The surface this nanobody covers on an NlpC/P60 domain-containing protein from Pseudomonadota is formed by the N-terminal helix, the end of a second helix, nearby loops and the C-terminal tail. It mixes hydrophobic side chains with exposed backbone and several arginines.

Target: MRALILSEARSWIGTPYHHQMSVKGAGCDCLGLVRGVWRALCGPEPEVLPPYAPDWSERTGIDTLSAAAGRWLVPLEALHARPGDVLLFRYAPNGFARHCAILSEPDRILHAWRGQSVCETALGPFWRRRISGAYAFPQN

Starting nanobody: QLQLVESGGGLVQAGGSMRLSCAASGSIINAIMGWHRQAPGKQRELVAAIGYRVTVYDDSVKGRFTISRDNTKNTVYLQMNSLKVEDTAVYYCARFASYVTDEYYWGQGTQVTVSS

Computed backbone of the complex, before any changes:
């Protein structure tokens, strides 16, 4: 059934980068890709996520991206992540999660990253050392 | 206990059509459902799957097979057109249970035999 996740996620390739958006072909950010795939698998999102402010995590001391992932997805060990799972990334060693992607192959990810349309790129040493969490999609 | 009961299998000539049905004992709304098949001496393999608004097909059946669902009847269908001898298998309905453990609920299967 991971083929459903990957088929949907690949259909977003070429979607332009737009902050806080989640519309296939029109615009999304990294979270917007994951939200779009979630809707295709699971149906309507169960809550409306508040707008993400750039300094929200710093002001509250809460890793808001990781907290949201824990509410909507199923946490798992990063070493057990398989194609179709969601990865979260931090830029600083003790920092909050700032990016997310869908693992597409053991060494590749699907994501929308700063200024780039949704694409598949290598899960190289830069991203691997920055993994801060891994999550499976839920099912009913 | 969820039960899945397949029907509609049988003998059909190559080039023919057949529709399989899978009746669930409970609601399938928002469930991820699928059809798998197992030919003699082969591993069970995915044929088609359906989520909320997404479908996927094995490459060997694309354009010939269509998965669909009727949530009011708790039933999943597989329309099989342009059948080939290599489509001969036991067809299983599945409800996907977990991405973490890859668990499924399975039906008992229905035989499909395609003769030349």
């Amino acid at each position: 059934m991971r083929a459903l996740i990957l088929s949907e996620a690949r259909s977003w390739i070429g979607t332009p980068y737009h902050h806080q958006m989640s519309v296939k072909g029109a615009g999304c950010d990294c979270l917007g890709l994951v939200r779009g795939v979630w809707r295709a698998l699971c149906g309507p999102e169960p809550e409306v996520l508040p707008p993400y402010a750039p300094d929200w995590s710093e002001r509250t001391g809460i890793d808001t991206l990781s907290a949201a992932a824990g509410r909507w997805l199923v946490p798992l060990e990063a070493l057990h992540a398989r194609p179709g799972d969601v990865l979260l990334f931090r830029y600083a060693p003790n920092g909050f999660a700032r990016h997310c992607a869908i693992l597409s192959e053991p060494d590749r990810i699907l994501h929308a990253w700063r200024g780039q349309s949704v694409c598949e790129t290598a899960l190289g040493p830069f991203w691997r050392r920055r993994i801060s969490g891994a999550y499976a999609f839920p099912q009913n | 206990q969820l039960q899945l009961v397949e029907s509609g299998g049988g003998l059909v000539q190559a080039g023919g059509s057949m529709r399989l049905s899978c009746a669930a004992s409970g609601s399938i709304i928002n469930a991820i459902m699928g059809w798998h098949r197992q030919a003699p001496g082969k591993q069970r393999e995915l044929v088609a799957a359906i989520g909320y608004r997404v479908t996927v097909y094995d490459d060997s059946v694309k354009g010939r097979f269509t998965i669909s669902r009727d949530n009011t009847k708790n039933t999943v269908y597989l329309q099989m057109n342009s059948l080939k001898v290599e489509d001969t298998a036991v067809y299983y309905c599945a409800r996907f249970a977990s991405y973490v453990t890859d668990e499924y609920y399975w039906g008992q299967g229905t035989q499909v035999t395609v003769s030349s």

All structures and binding effects here are computational predictions, with no experimental measurements behind them. Numbering runs sequentially along each chain rather than following an antibody scheme. Mutations are always in the nanobody, and each mutant is compared with the baseline, the best design so far.

The mutant Y52W, V54Q, S98T, Y99F is expected to be a much weaker binder than the start, which remains the baseline. No reliable binding geometry emerges. V54Q puts a polar amide where valine met the target's L4 and A40, a plausible cost, but the mutations cannot be separated.

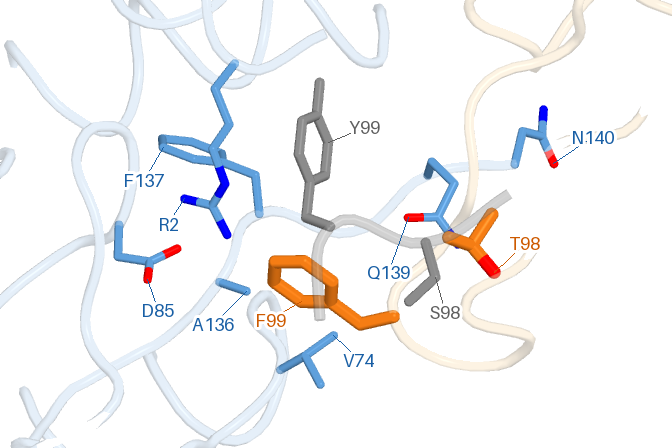
Y99F and S98T overlaid on the starting pose near target R2, F137 and Q139, with old side chains gray, new ones orange and target residues blue. Here and below, any dashes link polar atoms that lie close in one sampled model; the text goes by what most predictions agree on, which may be fewer bonds.

Y52N with Y99F is a better predicted binder and becomes the baseline. In CDR2, N52 keeps the backbone hydrogen bonds to target A40 and L41, gives up packing on C42 and P44, and adds a hydrogen bond to the R39 backbone. In CDR3, F99 trades target P138 for L41 while staying against M1, R2, I5 and F137. Shedding the hydroxyl may suit this largely hydrophobic site, though either mutation could supply the gain.

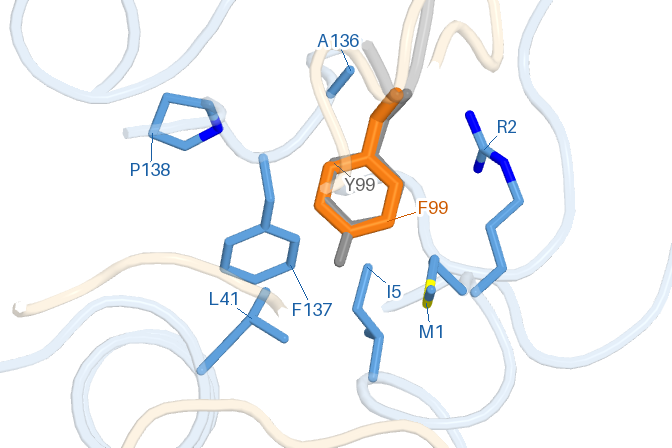
Y99F among target M1, R2, I5, L41 and F137.

For N30H, M33I, R53L and R95T together, the predicted effect is strongly negative. L53 removes a positive charge near target R39, and H30 bonds to the target's C42 backbone. However, T95 loses arginine's hydrogen bond to the target's N140 backbone, and nanobody V100 leaves target V74. These CDR3 losses may outweigh the gains.

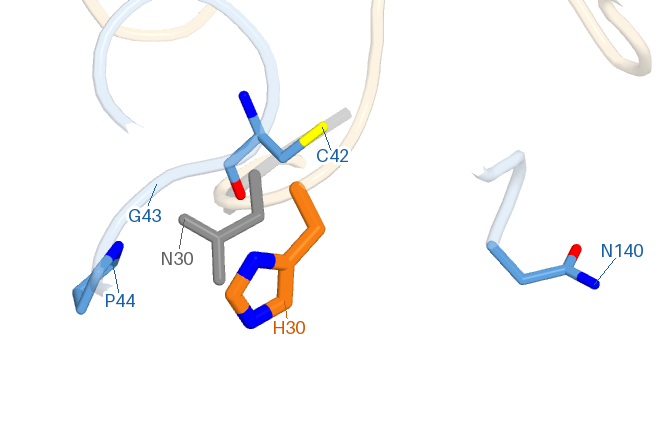
N30H beside target C42, G43, P44 and N140.

N52D with F96Y is predicted to destabilize the complex severely. Y96 still rests on target M1, but D52 loses the bond to the target's R39 backbone, and nanobody F99 loses target L41. Unlike asparagine, aspartate has no side-chain donor to offer a backbone carbonyl, which may contribute.

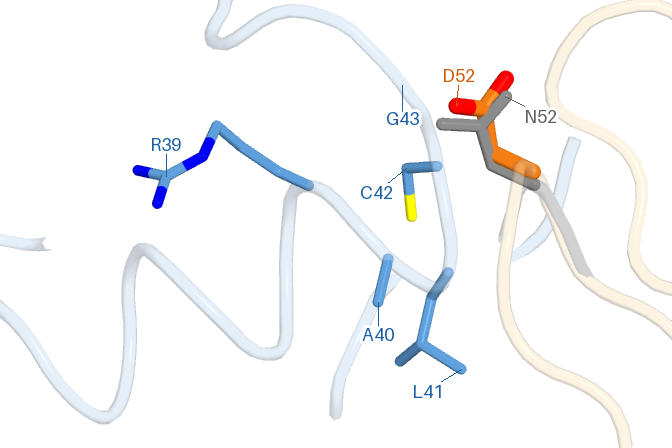
N52D beside target R39 through G43.

Combining N30R and V54W gives a far poorer predicted binder, with no dependable pose. N30 lay against target C42, and V54 against target L4 and A40. Both replacements are much larger and may not fit so close to the helices.

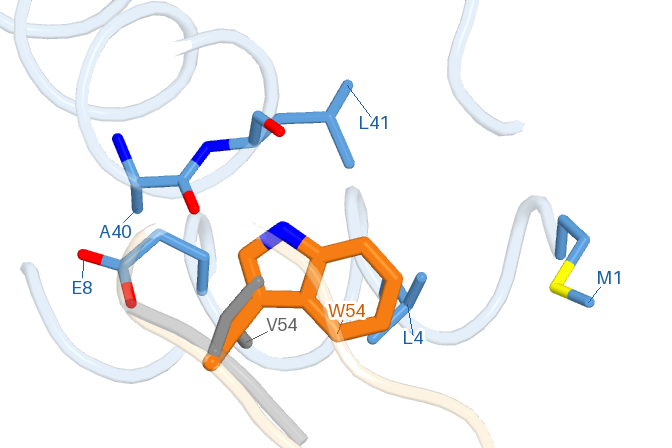
V54W overlaid on the baseline pose near target L4, A40 and L41.

The set N30G, A31L, I32V, A97L is predicted to be advantageous, and all four mutations enter the baseline. In CDR1, G30 gives up target C42, and both G30 and V32 form backbone hydrogen bonds to target Q139. V32 also packs on that glutamine while retaining target M1, L4 and L41. The new leucines only graze the tail. Smaller residues may let CDR1 settle against Q139, although no mutation is tested alone.

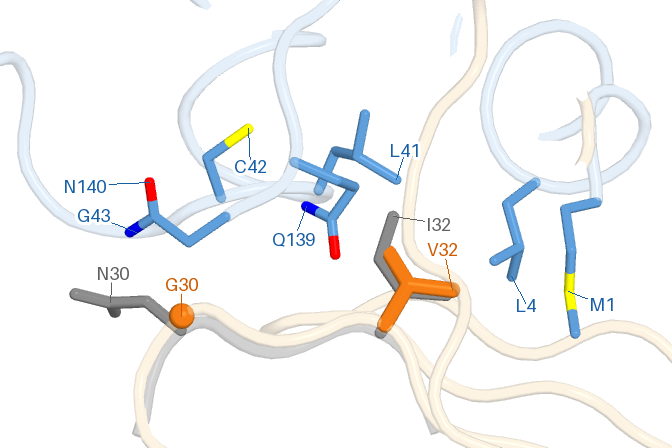
I32V and N30G near target M1, L4, L41 and Q139.

With G30A and N52Q, the nanobody is expected to be a weaker binder. A30 loses the backbone bond to target Q139. The longer Q52 adds packing on target L41 and C42 but misses the R39 backbone. The extra packing apparently does not make up the difference.

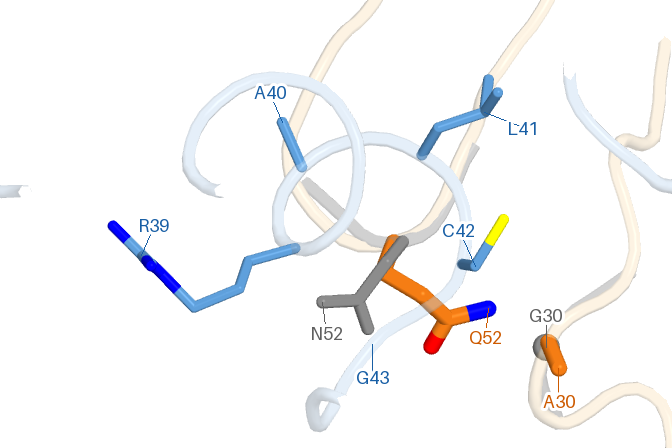
N52Q and G30A beside target R39 through G43.

N52L plus F99L is predicted to be very damaging, and the complex cannot be modelled with confidence. Leucine lacks asparagine's hydrogen-bonding amide at 52, and at 99 it may fill the space between target M1, I5, L41 and F137 less well than a flat ring.

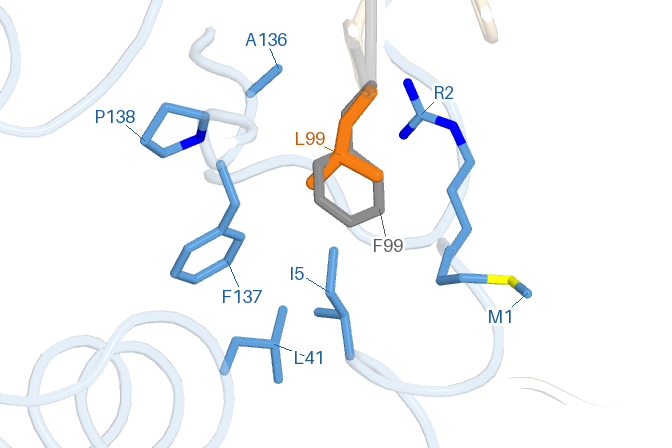
F99L among target M1, I5, L41 and F137.

Pairing N52Q with F99M has a large negative predicted effect. Q52 again misses target R39, and M99 no longer reaches target L41 or Q139. The losses spread: nanobody V32 leaves target L4, and nanobody A49 and Y104 leave target M1. The ring at 99 may help seat the whole interface.

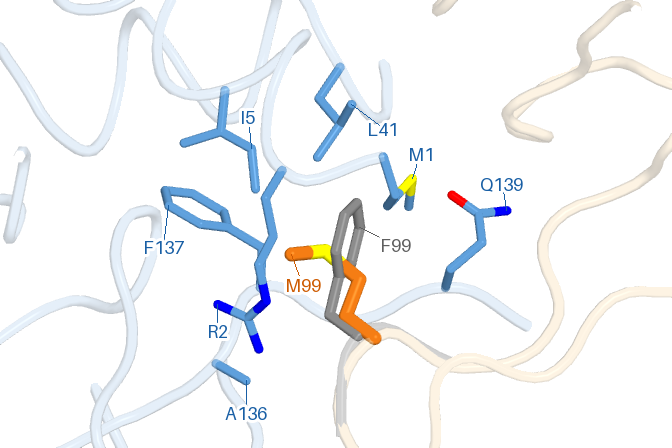
F99M among target M1, I5, L41, F137 and Q139.

The combination V32I, M33F, T55S, L96 in place of F96 (F96L) is predicted to be tolerated, with no clear gain, so the baseline stands. I32 keeps its bond to target Q139 but loses M1 and L4, while L96 adds packing on target Q139. Nanobody A49 and F99 also lose some packing. New bonds from nanobody V100 to target R82 and nanobody D102 to target R2 may compensate. F33 and S55 hardly meet the target.

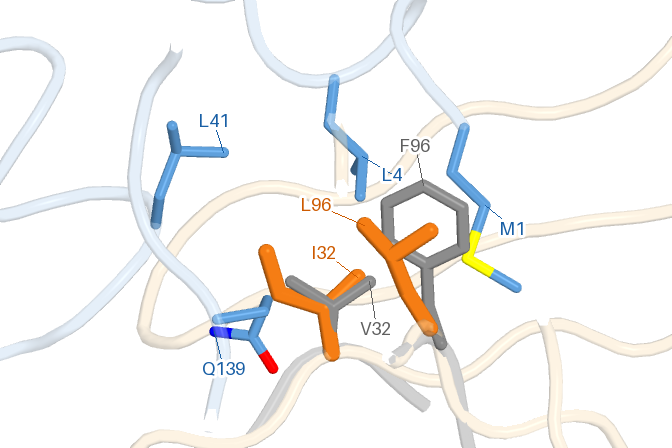
V32I and F96L near target M1, L4, L41 and Q139.

A mutant carrying I50W, V56Y, L97K and V100L is a much poorer predicted binder and has no trustworthy pose. V56 sat on target A3 and L4, I50 brushed L4, and V100 met target V74. Large aromatics may crowd the N-terminal helix, but the cause is unresolved.

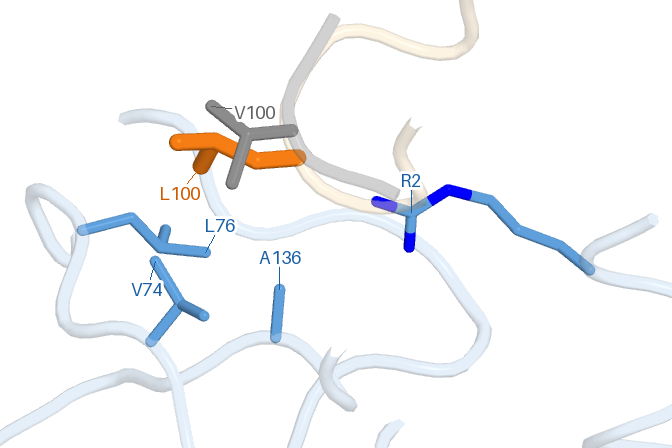
V100L near target R2, V74, L76 and A136.

Together, V56T, R95F, D102S and Y104I are predicted to destabilize the complex greatly, leaving its geometry uncertain. They remove the side chains that bonded to the target's N140 backbone and formed a salt bridge with its R82, and alter those covering its M1, A3 and L4. Any of these could matter.

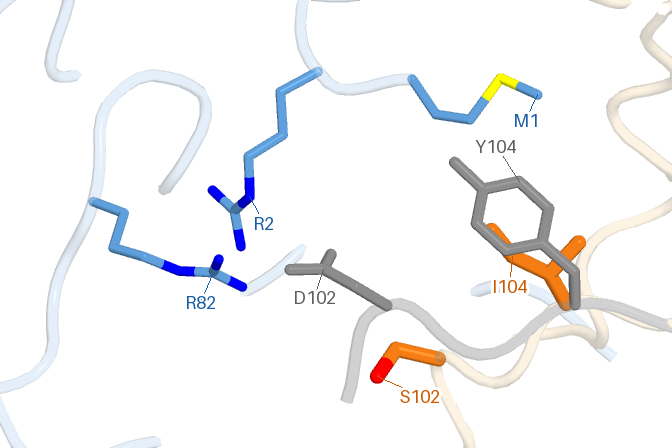
D102S and Y104I overlaid on the baseline pose near target M1, R2 and R82.

With R53F, F96D, L97F and F99W, the design is expected to be a far weaker binder, again without a credible pose. D96 puts a charge where phenylalanine covered target M1, and tryptophan may be too large for the site F99 occupied.

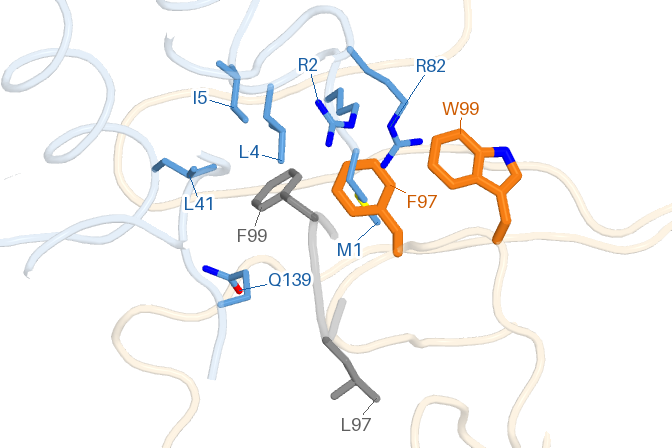
F99W and L97F overlaid on the baseline pose near target M1, R2, I5 and Q139.

The predicted effect of R53I, V54Y, T55V and L97E is sharply negative, and no convincing complex forms in the model. Removing the charge near target R39 does not rescue this mutant. Since T55 and L97 made only glancing contact, tyrosine crowding target L4 and A40 is a reasonable suspect.

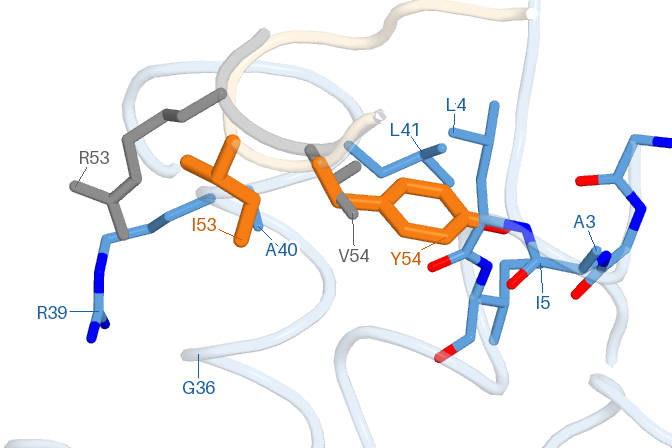
V54Y and R53I overlaid on the baseline pose near target L4, R39 and A40.

G30N with N52Y is predicted to be neutral, leaving the baseline unchanged. N30 makes a backbone bond to target N140 instead of Q139, and Y52 exchanges the bond to target R39 for packing on C42 and P44. The R39 bond therefore appears dispensable when other contacts replace it.

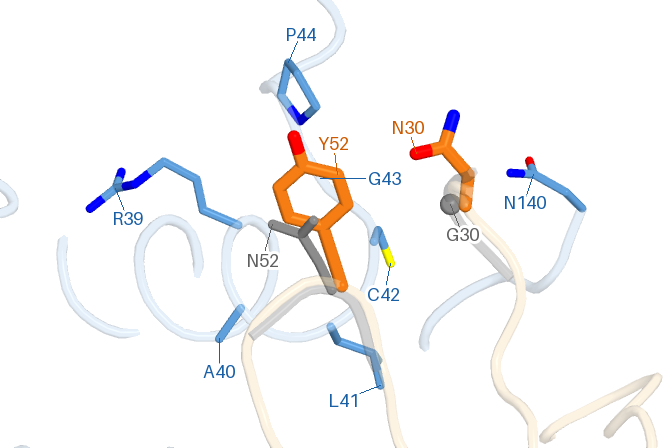
N52Y and G30N near target R39, C42, P44 and N140.

The best design overall carries N30G, A31L, I32V, Y52N, A97L and Y99F. It is a far better predicted binder than the start, with a confidently modelled interface.

Final nanobody: QLQLVESGGGLVQAGGSMRLSCAASGSIIGLVMGWHRQAPGKQRELVAAIGNRVTVYDDSVKGRFTISRDNTKNTVYLQMNSLKVEDTAVYYCARFLSFVTDEYYWGQGTQVTVSS

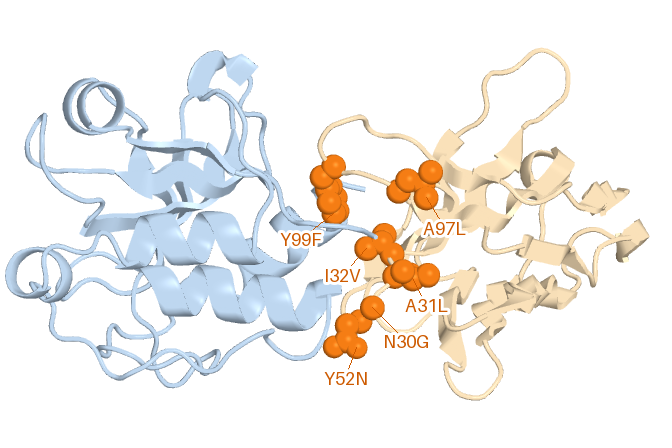
The final complex, with the target pale blue, the nanobody pale orange and side chains that differ from the start as orange spheres.

The predictions favor a binder that covers the target's M1, L4, I5 and L41 with closely fitting hydrophobic side chains. That means phenylalanine at 99, compact residues at 32, 49, 54 and 56, and F96 and Y104 against target M1, with I32 and L96 tolerated in combination. Around this patch they favor polar anchors: CDR1 backbone bonds to the target's tail, asparagine or tyrosine at 52 pairing with the backbone of target A40 and L41, R95 reaching target N140, and D102 meeting target R82.

They disfavor mutants with bulky or polar replacements at 54 and 56, leucine, methionine or tryptophan at 99, aspartate, glutamine or leucine at 52, or the loss of R95 or D102. Each of those changes comes with other mutations, so the individual warnings remain inferences.